# Mutating an antibody Fv against the pollen allergen Lig v 1

The target was the major pollen allergen Lig v 1 from Ligustrum vulgare: EDVPQPPVSQFYIQGQVYCDTCRARFITELSEFIPGAGVRLQCKDGENGKVTFTEVGYTKAEGLYNMLIERDHKNEFCEITLISSSRKDCDEIPTEGWVKPSLKFVLNTVNGTTRTINPLGFLKKEVLPKCPQVFNKLGMYPPNM

Starting Fv, numbered sequentially along each chain: VH: QVQLQESGPGLVKPSETLSLTCTVSGFSLREGDWHWVRQAPGKGLEWLGVIILGVFTKYNTPFTSRLTISVDTSKNQFSLKLSSVTAADTAVYYCARFSDNDSDHWGQGTLVTVSS VL: EIVLTQSPDFQSVTPKEKVTITCRASQSVSNYLHWYQQKPDQSPKLLIKHAYFLESGIPSRFSGSGSGTDFTLTINSLEAEDAATYYCQQMYPISVTFGQGTKLEIK

The two are predicted to dock like this:
């Protein structure tokens, strides 16, 4: 494998924040990325559970956040959570579902310079009119088909 | 505290419709995603489908023409109907709730045999 | 359609030995991969969620690793009670797939 030399203790964690316009609890073709949304990265030592660091990032264009991490990490259990939305119509944090309000992962500096995290989404207050069509395309059927 | 219990006939004739009900206590169907999974004797687990938040259904591709999952919110129950059954549909059928923030919850399973 | 392929299908093992079970996904599932244990005549029991995180009450001899397409369940010192069938599962975004299962027996 081409392992880019990880800069000593330097790599990026990136991901996207979207507005879940269908309240589907997963990203769809109608989802809208949210610039200016806040996320928190918190990592804990795998052996003692002590918080090793916390960072806050904000999304830019295309709802993309990109956080630079400048230290060595081994076997740290990390979590990315949603903390704020720039959209008043789409700022509800989901409490249950397939797309989590946070994403957990193991942080390790051994395998490259950038780690991409799955998207996280706020719920839109009112669903878009085309959402039933999107669910139809996904093979999802409402009770009154 | 969430509990799921399957119920329904244990014997179904070929070409007829298999019908099962899952009764849920300790949690509202509108606040979770509710699954049916089956396991043929000596075989692995096979996902059949889900009803999401008590409203939307998604079926595993091989079953889209034969499977219906529905709800009765007044009884907090969700149901499975599988039409045109054959011996290949003989299995233990489980209802289940999968959650990112909670442990899974599974029913005890009910054996349904398809036989003449 | 995501296919999960487990290896081995069957393994007979000696108590106290280390056991490794693998699961390969046909396309990346990130860390949305979960491990279940099923004993005869019982419902499946969740062991590990999101590739790494032990469920409450699961002994620390169980661990998980991997991301993307290749995942591993490890039992570091097998106990007699660990004889069971093990399944990997993915459930992202809305569809669920199980691996075919790995049966462990005690020698």
């Amino acid at each position: 494998e081409d392992v880019p030399q990880p800069p000593v203790s330097q790599f990026y964690i990136q991901g996207q924040v979207y507005c879940d316009t269908c309240r589907a609890r997963f990203i769809t073709e109608l989802s809208e990325f949210i610039p200016g949304a806040g996320v928190r990265l918190q990592c804990k030592d795998g052996e003692n559970g002590k918080v090793t660091f916390t960072e806050v990032g904000y999304t830019k264009a295309e709802g993309l956040y990109n956080m630079l991490i400048e230290r060595d990490h081994k076997n740290e259990f990390c979590e990315i959570t949603l903390i704020s939305s720039s959209r008043k119509d789409c700022d509800e944090i989901p409490t249950e579902g397939w797309v989590k309000p946070s994403l957990k992962f193991v942080l390790n500096t051994v395998n490259g310079t950038t780690r991409t995290i799955n998207p996280l989404g706020f719920l839109k207050k009112e669903v878009l009119p085309k959402c039933p069509q999107v669910f139809n395309k996904l093979g999802m059927y409402p009770p009154n088909m | 505290q969430v509990q799921l219990q399957e119920s329904g006939p244990g014997l179904v004739k070929p070409s007829e419709t298999l019908s099962l009900t899952c009764t849920v206590s300790g949690f509202s169907l509108r606040e979770g995603d509710w699954h049916w999974v089956r396991q043929a004797p000596g075989k692995g687990l096979e996902w059949l489908g889900v009803i999401i938040l008590g409203v939307f259904t998604k079926y595993n591709t091989p079953f889209t023409s034969r499977l219906t999952i529905s709800v009765d919110t007044s009884k907090n129950q969700f149901s499975l109907k599988l039409s045109s059954v054959t011996a290949a549909d003989t299995a233990v059928y489980y209802c289940a709730r999968f959650s990112d923030n909670d442990s899974d919850h599974w029913g005890q399973g009910t054996l349904v045999t398809v036989s003449s | 359609e995501i296919v999960l392929t487990q290896s081995p299908d069957f393994q007979s093992v000696t108590p106290k030995e280390k056991v490794t079970i693998t699961c390969r996904a046909s396309q990346s599932v990130s860390n949305y991969l979960h491990w279940y244990q099923q004993k005869p005549d019982q419902s499946p029991k969740l062991l590990i969620k999101h590739a790494y995180f032990l469920e409450s009450g699961i002994p620390s001899r169980f661990s998980g690793s991997g991301s993307g397409t290749d995942f591993t369940l490890t039992i570091n010192s097998l106990e007699a009670e660990d004889a069971a069938t093990y399944y990997c599962q993915q459930m992202y975004p809305i569809s669920v797939t199980f691996g075919q299962g790995t049966k462990l027996e005690i020698k």

All structures and effects on binding were computed rather than measured.

## 1. VH V55G

VH V55G probably improved binding, according to the prediction. The starting design had no reliable placement on the target, whereas the new CDR-H2 glycine lay lightly against target Y141, P142 and P143. Removing a branched side chain may have let the two loops approach each other. This variant became the running best.

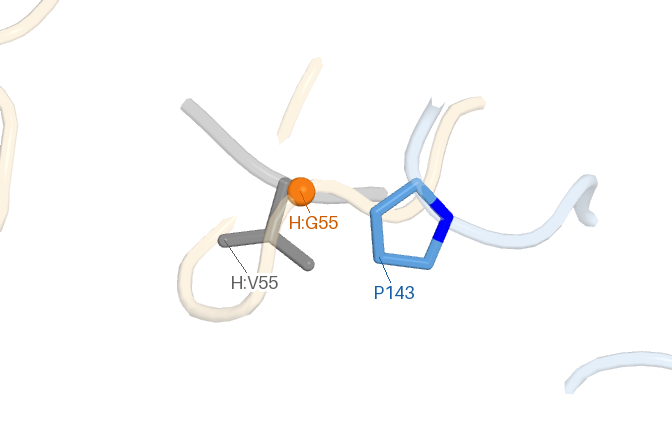
VH V55G near target P143, with the old side chain gray, the new one orange and the target blue. In every panel, a dashed line is a polar contact in that particular model; the text goes by what most predictions agree on, which may be fewer bonds.

## 2. VH I52N

In the model, VH I52N rendered the binder no more or less sticky toward the target. The CDR-H2 isoleucine had rested against target F135 and M140, which the polar asparagine only grazed. New contacts elsewhere, including VH L53 with target R25, may have compensated. The mutation was not kept.

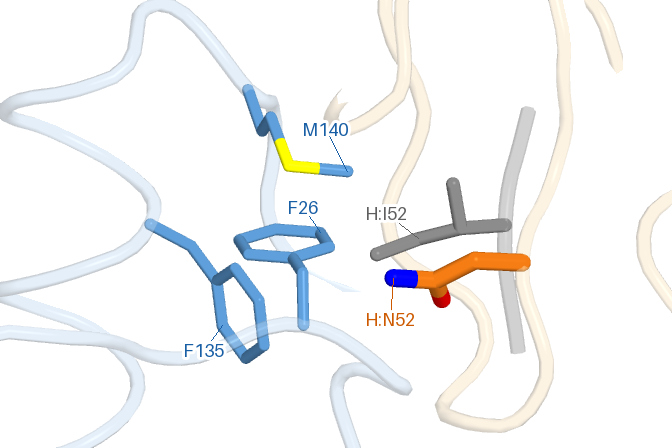
VH I52N with target F26, F135 and M140.

## 3. VH L53I and F56W

Note on VH L53I and F56W: predicted binding went up. In CDR-H2, phenylalanine had covered target P132, F135 and M140 through P143. Tryptophan kept these contacts and reached target N136, while VH I53 remained peripheral, like the leucine before it. A larger ring plausibly suited this mostly hydrophobic patch, although the pose also moved and this variant isolated neither mutation. Both were carried forward.

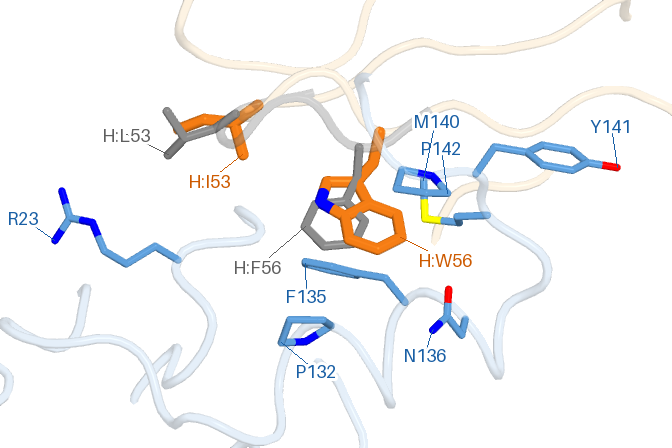
VH L53I and F56W with target R23, P132, F135, N136 and M140.

## 4. VH F98L, VH D100Y and VL S30D

VH F98L, VH D100Y and VL S30D were predicted to make little difference to binding. At VH position 100 in CDR-H3, a hydrogen bond to target N118 gave way to aromatic packing against target F26, perhaps an even trade. The other two positions made no lasting target contact before or after. The running best stood.

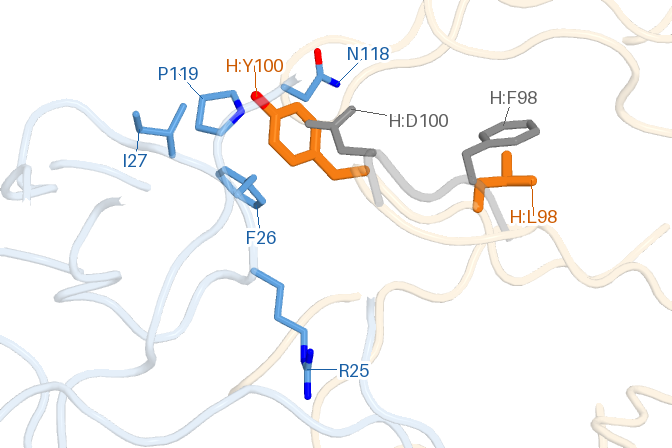
VH D100Y and F98L with target F26, N118 and P119.

## 5. VH I52L, T57V and D100Y

As modelled, VH I52L, T57V and D100Y left the binder about as sticky as before. Leucine preserved the contacts with target F26 and M140. Valine kept a backbone hydrogen bond with target Y141 and added packing there. Tyrosine exchanged target N118 for F26 and P119. The extra contacts brought no evident benefit, and nothing was kept.

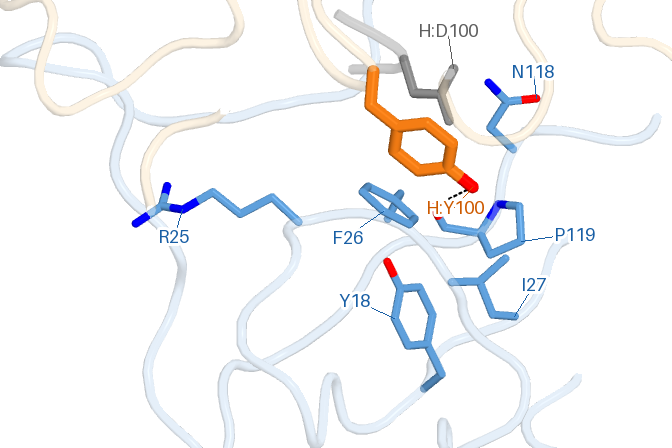
VH D100Y with target F26, N118 and P119.

## 6. VH F98L, VH D100Y and VL Y92G

For VH F98L, VH D100Y and VL Y92G, predicted binding went up. The CDR-L3 glycine gave up tyrosine's contact with target I27. VH Y100 lost aspartate's bond to target N118 and only brushed E96, while VH L98 stayed off the target.

These losses did not explain the gain. Comparison with variant 4 suggested that removing the bulky VL side chain allowed the altered pose seen here, but that mutation was never tested alone. All three entered the running best.

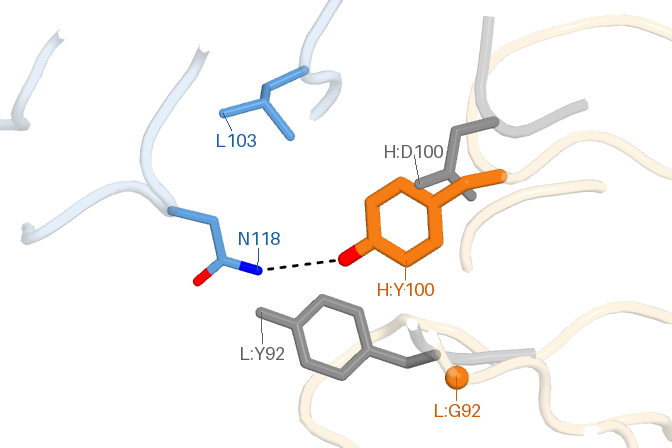
VH D100Y and VL Y92G with target L103 and N118, the old binder laid onto the new pose.

## 7. VH Y100T

VH Y100T made no appreciable difference to computed binding. Tyrosine had skimmed target E96, and threonine skimmed target V99, suggesting that the ring contributed little in this pose. Tyrosine was retained.

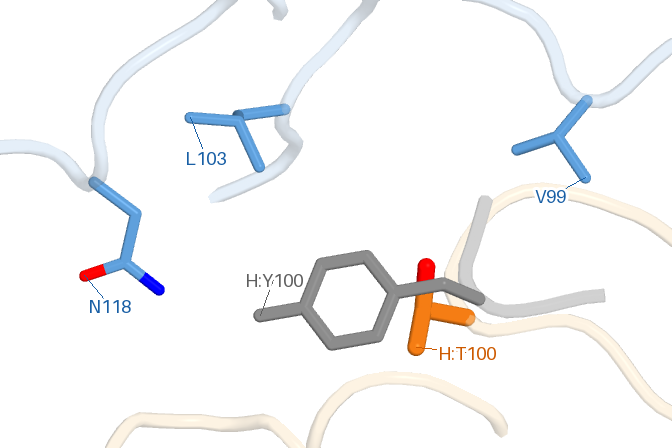
VH Y100T with target V99, L103 and N118.

## 8. VH Y59N and VL F53D

In the prediction, VH Y59N and VL F53D made the binder neither more nor less sticky. Asparagine loosened the contact with target Y141. In CDR-L2, aspartate gave up phenylalanine's packing against target F77 and F105 but formed a salt bridge with K104 and a hydrogen bond to S102. Polar gains in a changed pose may have balanced the aromatic losses. Neither mutation was kept.

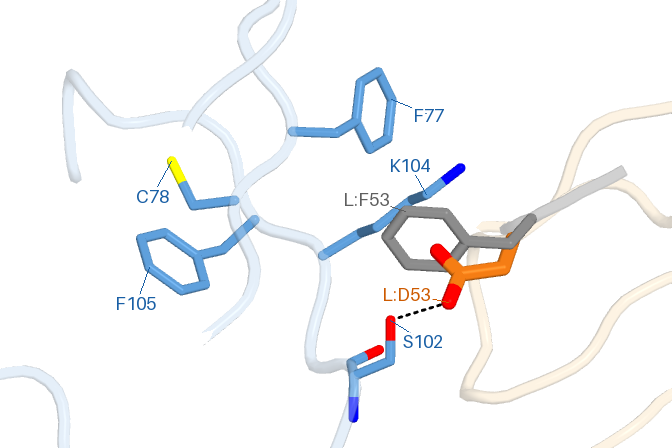
VL F53D with target F77, S102, K104 and F105.

## 9. VH W56F

Note on VH W56F: predicted binding went down. Phenylalanine covered most of the same patch but no longer reached target N136, and the pose moved. This single reversion supported a real contribution from tryptophan in variant 3, probably through its broader ring. The running best kept VH W56.

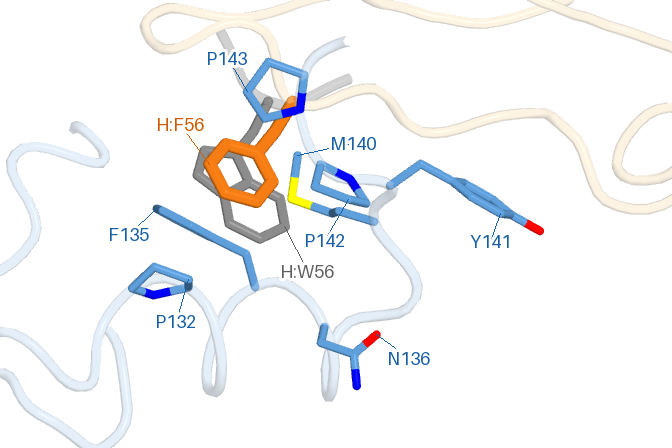
VH W56F with target P132, F135, N136 and M140 through P143.

## 10. VH W56F and N101D

VH W56F with N101D was predicted to impair binding severely. Phenylalanine now missed both target P132 and N136. In CDR-H3, asparagine had hydrogen-bonded to the backbone of target S102, whereas aspartate lay against target K100. The drop exceeded that of variant 9, possibly because aspartate lacks asparagine's hydrogen-bond donor. The pair was discarded.

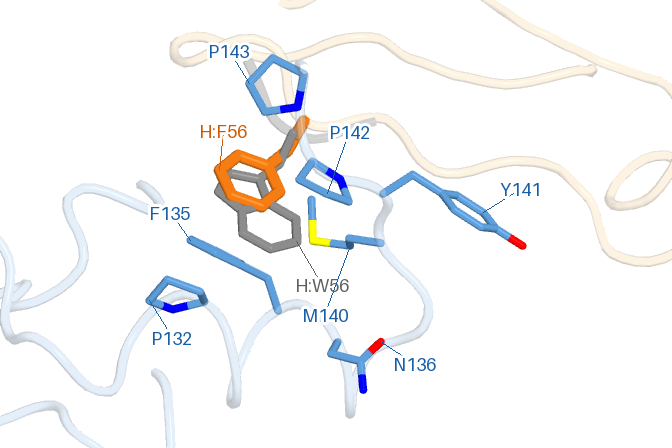
VH W56F with target P132, F135, N136 and Y141.

## 11. VH K58S, N101H and D102T

In the model, VH K58S, N101H and D102T rendered the binder less sticky. The short serine lost lysine's hydrogen bond to the backbone of target L138. Histidine preserved the bond to target S102, while threonine removed a negative charge near target E96 but lost packing against V99. The losses may have outweighed that electrostatic relief, though no single cause was isolated. The running best stood.

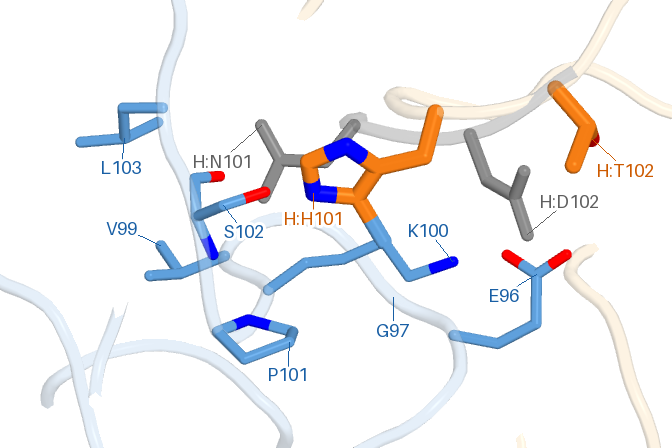
VH N101H and D102T with target E96, V99, K100 and S102.

## 12. VH T57V, VH S103T and VL S30D

With VH T57V, VH S103T and VL S30D, predicted binding went up. Little changed locally: valine kept the backbone bond with target Y141, VH T103 stayed off the target, and VL D30 just reached target N118.

The gain may have come from a repositioning that brought VH I53 against target E96, VH Y100 against target L103 and VL M91 against target W98. VH W56 lost target N136, so that contact was apparently dispensable. All three mutations were carried forward.

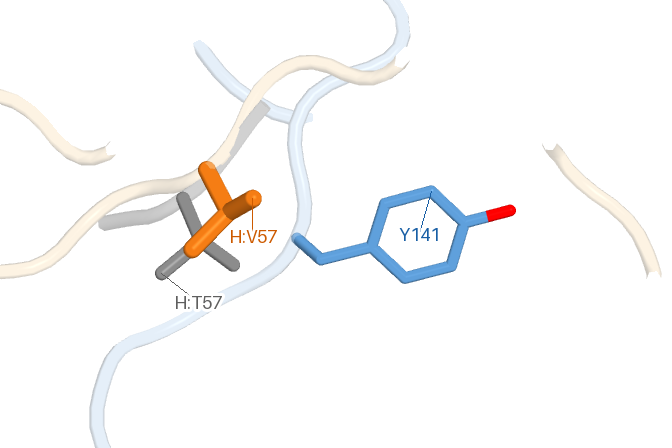
VH T57V with target Y141.

## 13. VH I52L and VL M91L

VH I52L and VL M91L were predicted to make no real difference to binding. VH L52 sat more loosely on target M140 than isoleucine had, and VL L91 lost methionine's contact with target W98. VH E31 and I53 met that tryptophan instead, perhaps compensating. Neither mutation was adopted.

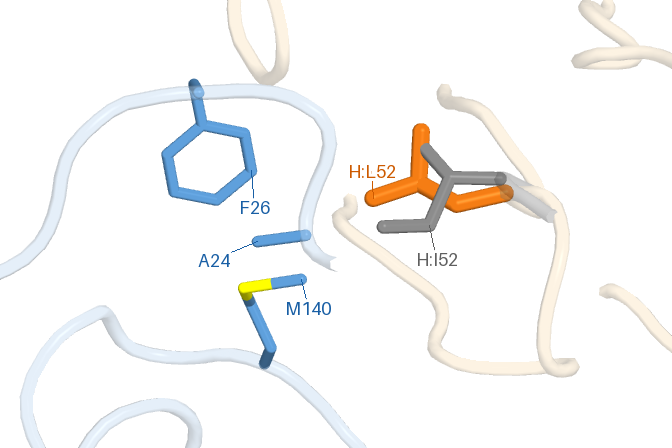
VH I52L with target A24, F26 and M140.

## 14. VH W56Y, VH Y100R and VL M91L

As computed, VH W56Y, VH Y100R and VL M91L left the binder about equally sticky. Tyrosine held tryptophan's patch except for target P132. Arginine lay against target G97 and W98 but lost L103 and the backbone bond with W98, and VL L91 again missed the target. New contacts between VH N101 and target G97 may have offset these losses. The running best was unchanged.

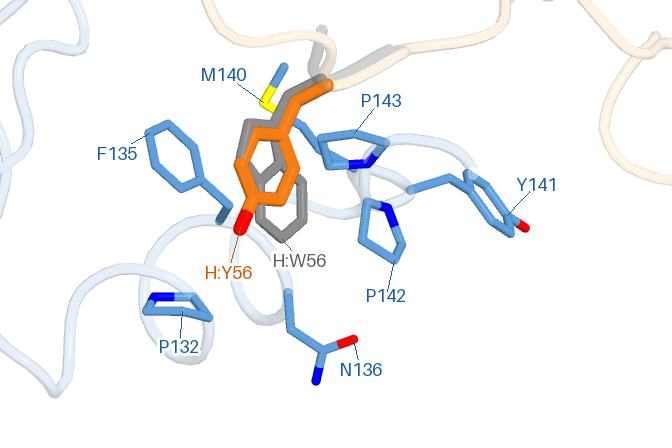
VH W56Y with target P132, F135 and M140 through P143.

## 15. VH W56Y, VH D102Q and VL F53Y

Note on VH W56Y, VH D102Q and VL F53Y: predicted binding went down. VH Y56 again missed target P132. Glutamine replaced a like-charge approach to target E96 with a hydrogen bond, but forfeited the salt bridge to K100. VL Y53 kept target F77 and K104 while losing F105 and V106. Since variant 14 had tolerated VH W56Y, the other losses plausibly contributed. Nothing was kept.

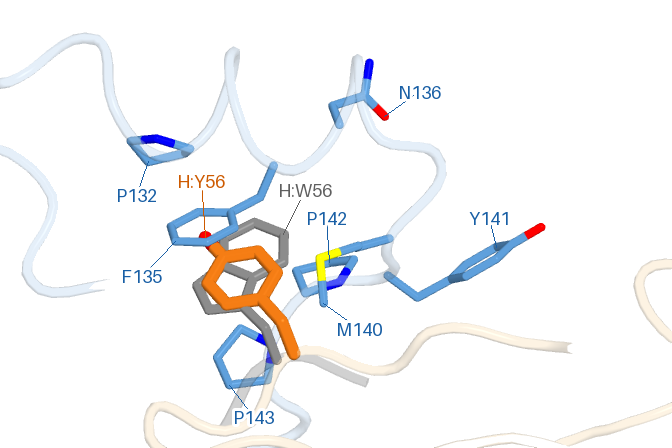
VH W56Y with target P132, F135, M140 and Y141.

## 16. VH E31Y, VH W56Y and VL M91Q

In the model, VH E31Y, VH W56Y and VL M91Q made the binder less sticky. The CDR-H1 tyrosine settled against target E96, which glutamate had only grazed, and glutamine retained methionine's contact with target W98. However, VH Y56 lacked target P132, and VH T64 left target Y141. Thinner hydrophobic packing was a possible cause, but the mutations' effects could not be separated. The running best stood.

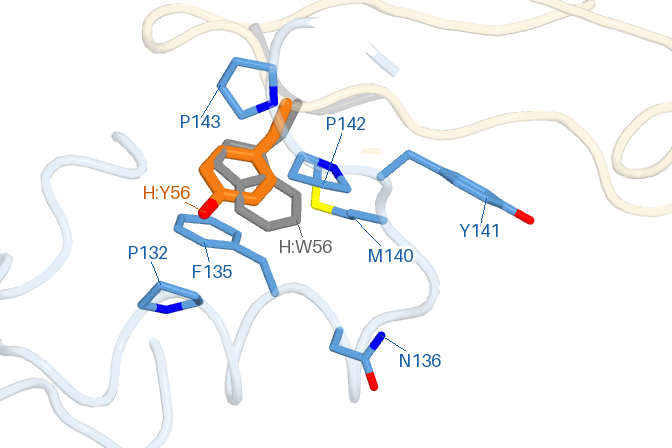
VH W56Y with target P132, F135, Y141 and P143.

## 17. VH G54W and W56L

VH G54W and W56L were predicted to impair binding greatly. Where glycine had brushed target P143, tryptophan engaged target R23, A24 and F135. Leucine lost target P132 and P143, and nearby VH I53 and K58 also lost packing. Moving the bulk along CDR-H2 may have disturbed the loop's fit while removing the aromatic face at VH position 56. Both were discarded.

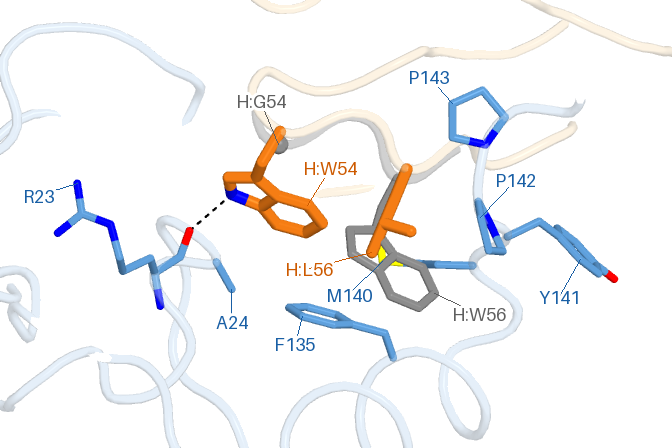
VH G54W and W56L with target R23, A24, F135 and M140 through P143.

## 18. VH D33N and N101D

For VH D33N and N101D, predicted binding went down. Both mutations removed hydrogen bonds to the target backbone, at W98 and S102 respectively. VH N33 rested on target G97 instead, while VH D101 gained salt bridges with target K100 and K104 but approached the acidic E79. The new charge pairs apparently did not repay these costs. Neither mutation was kept.

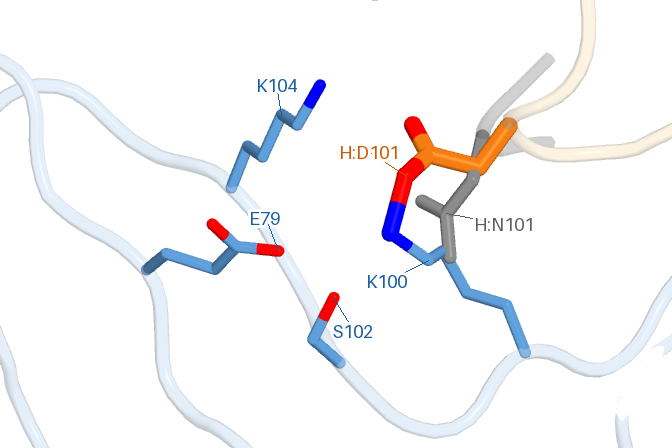
VH N101D with target E79, K100, S102 and K104.

## 19. VH F27K, VH Y100V and VL G92L

VH F27K, VH Y100V and VL G92L made little difference to predicted binding. Lysine turned packing against target E96 into a salt bridge. Valine lost target L103 but kept both packing and the backbone bond with W98, which evidently needed no aromatic ring. VL L92, like glycine, only skimmed target W98. The running best stayed in place.

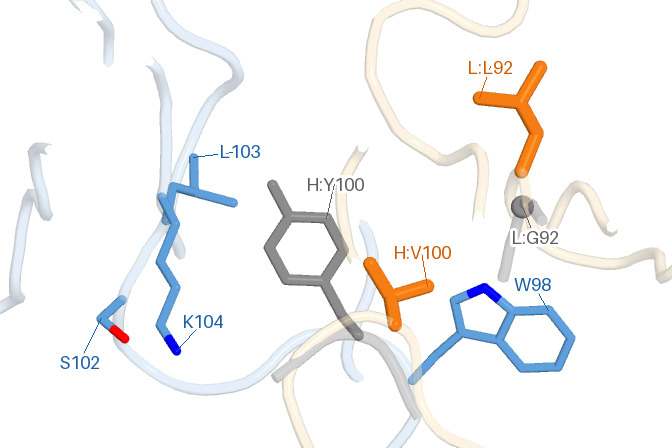
VH Y100V and VL G92L with target W98, S102, L103 and K104.

## The final design and what the predictions favored

Variant 12 was the overall best, with a confidently modelled interface and far better predicted binding than the start. It carried VH L53I, V55G, F56W, T57V, F98L, D100Y and S103T, with VL S30D and Y92G.

Final sequence: VH: QVQLQESGPGLVKPSETLSLTCTVSGFSLREGDWHWVRQAPGKGLEWLGVIIIGGWVKYNTPFTSRLTISVDTSKNQFSLKLSSVTAADTAVYYCARLSYNDTDHWGQGTLVTVSS VL: EIVLTQSPDFQSVTPKEKVTITCRASQSVDNYLHWYQQKPDQSPKLLIKHAYFLESGIPSRFSGSGSGTDFTLTINSLEAEDAATYYCQQMGPISVTFGQGTKLEIK

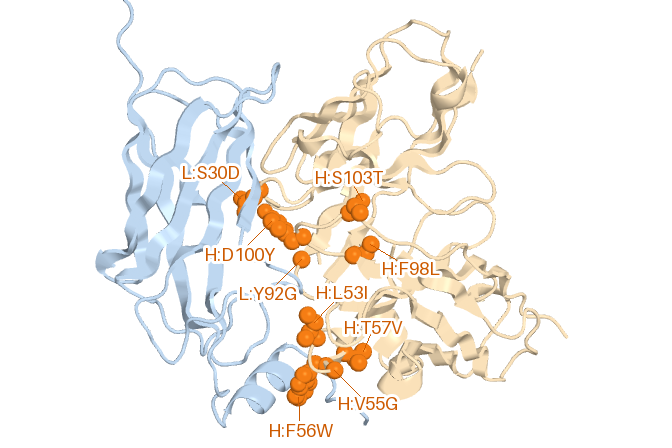
The whole final complex, with the target pale blue, the binder pale orange and side chains that differ from the start as orange spheres.

The predictions favored a CDR-H2 with glycine at VH 55 and a broad aromatic at VH 56, preferably tryptophan, over target P132, F135 and M140 through P143. Beside them, VH V57 bonded through its backbone to target Y141, and the long VH K58 reached the backbone of target L138.

Along target E96 through V106, they favored retaining polar partners: VH D33 and N101 for the backbone of target W98 and S102, VH R97 for target E96, and VH D102 for target K100. Hydrophobic VL residues completed the interface, with F53 on the target strands and M91, P93 and I94 around target W98 and F26. VH positions 52 and 100 tolerated varied side chains.

The predictions argued against phenylalanine at VH 56, while tyrosine there was tolerated in only one combination. Variants containing VH N101D, or pairing bulk at VH 54 with leucine at VH 56, also fared worse. Added salt bridges or packing did not reliably raise predicted binding when they cost existing contacts.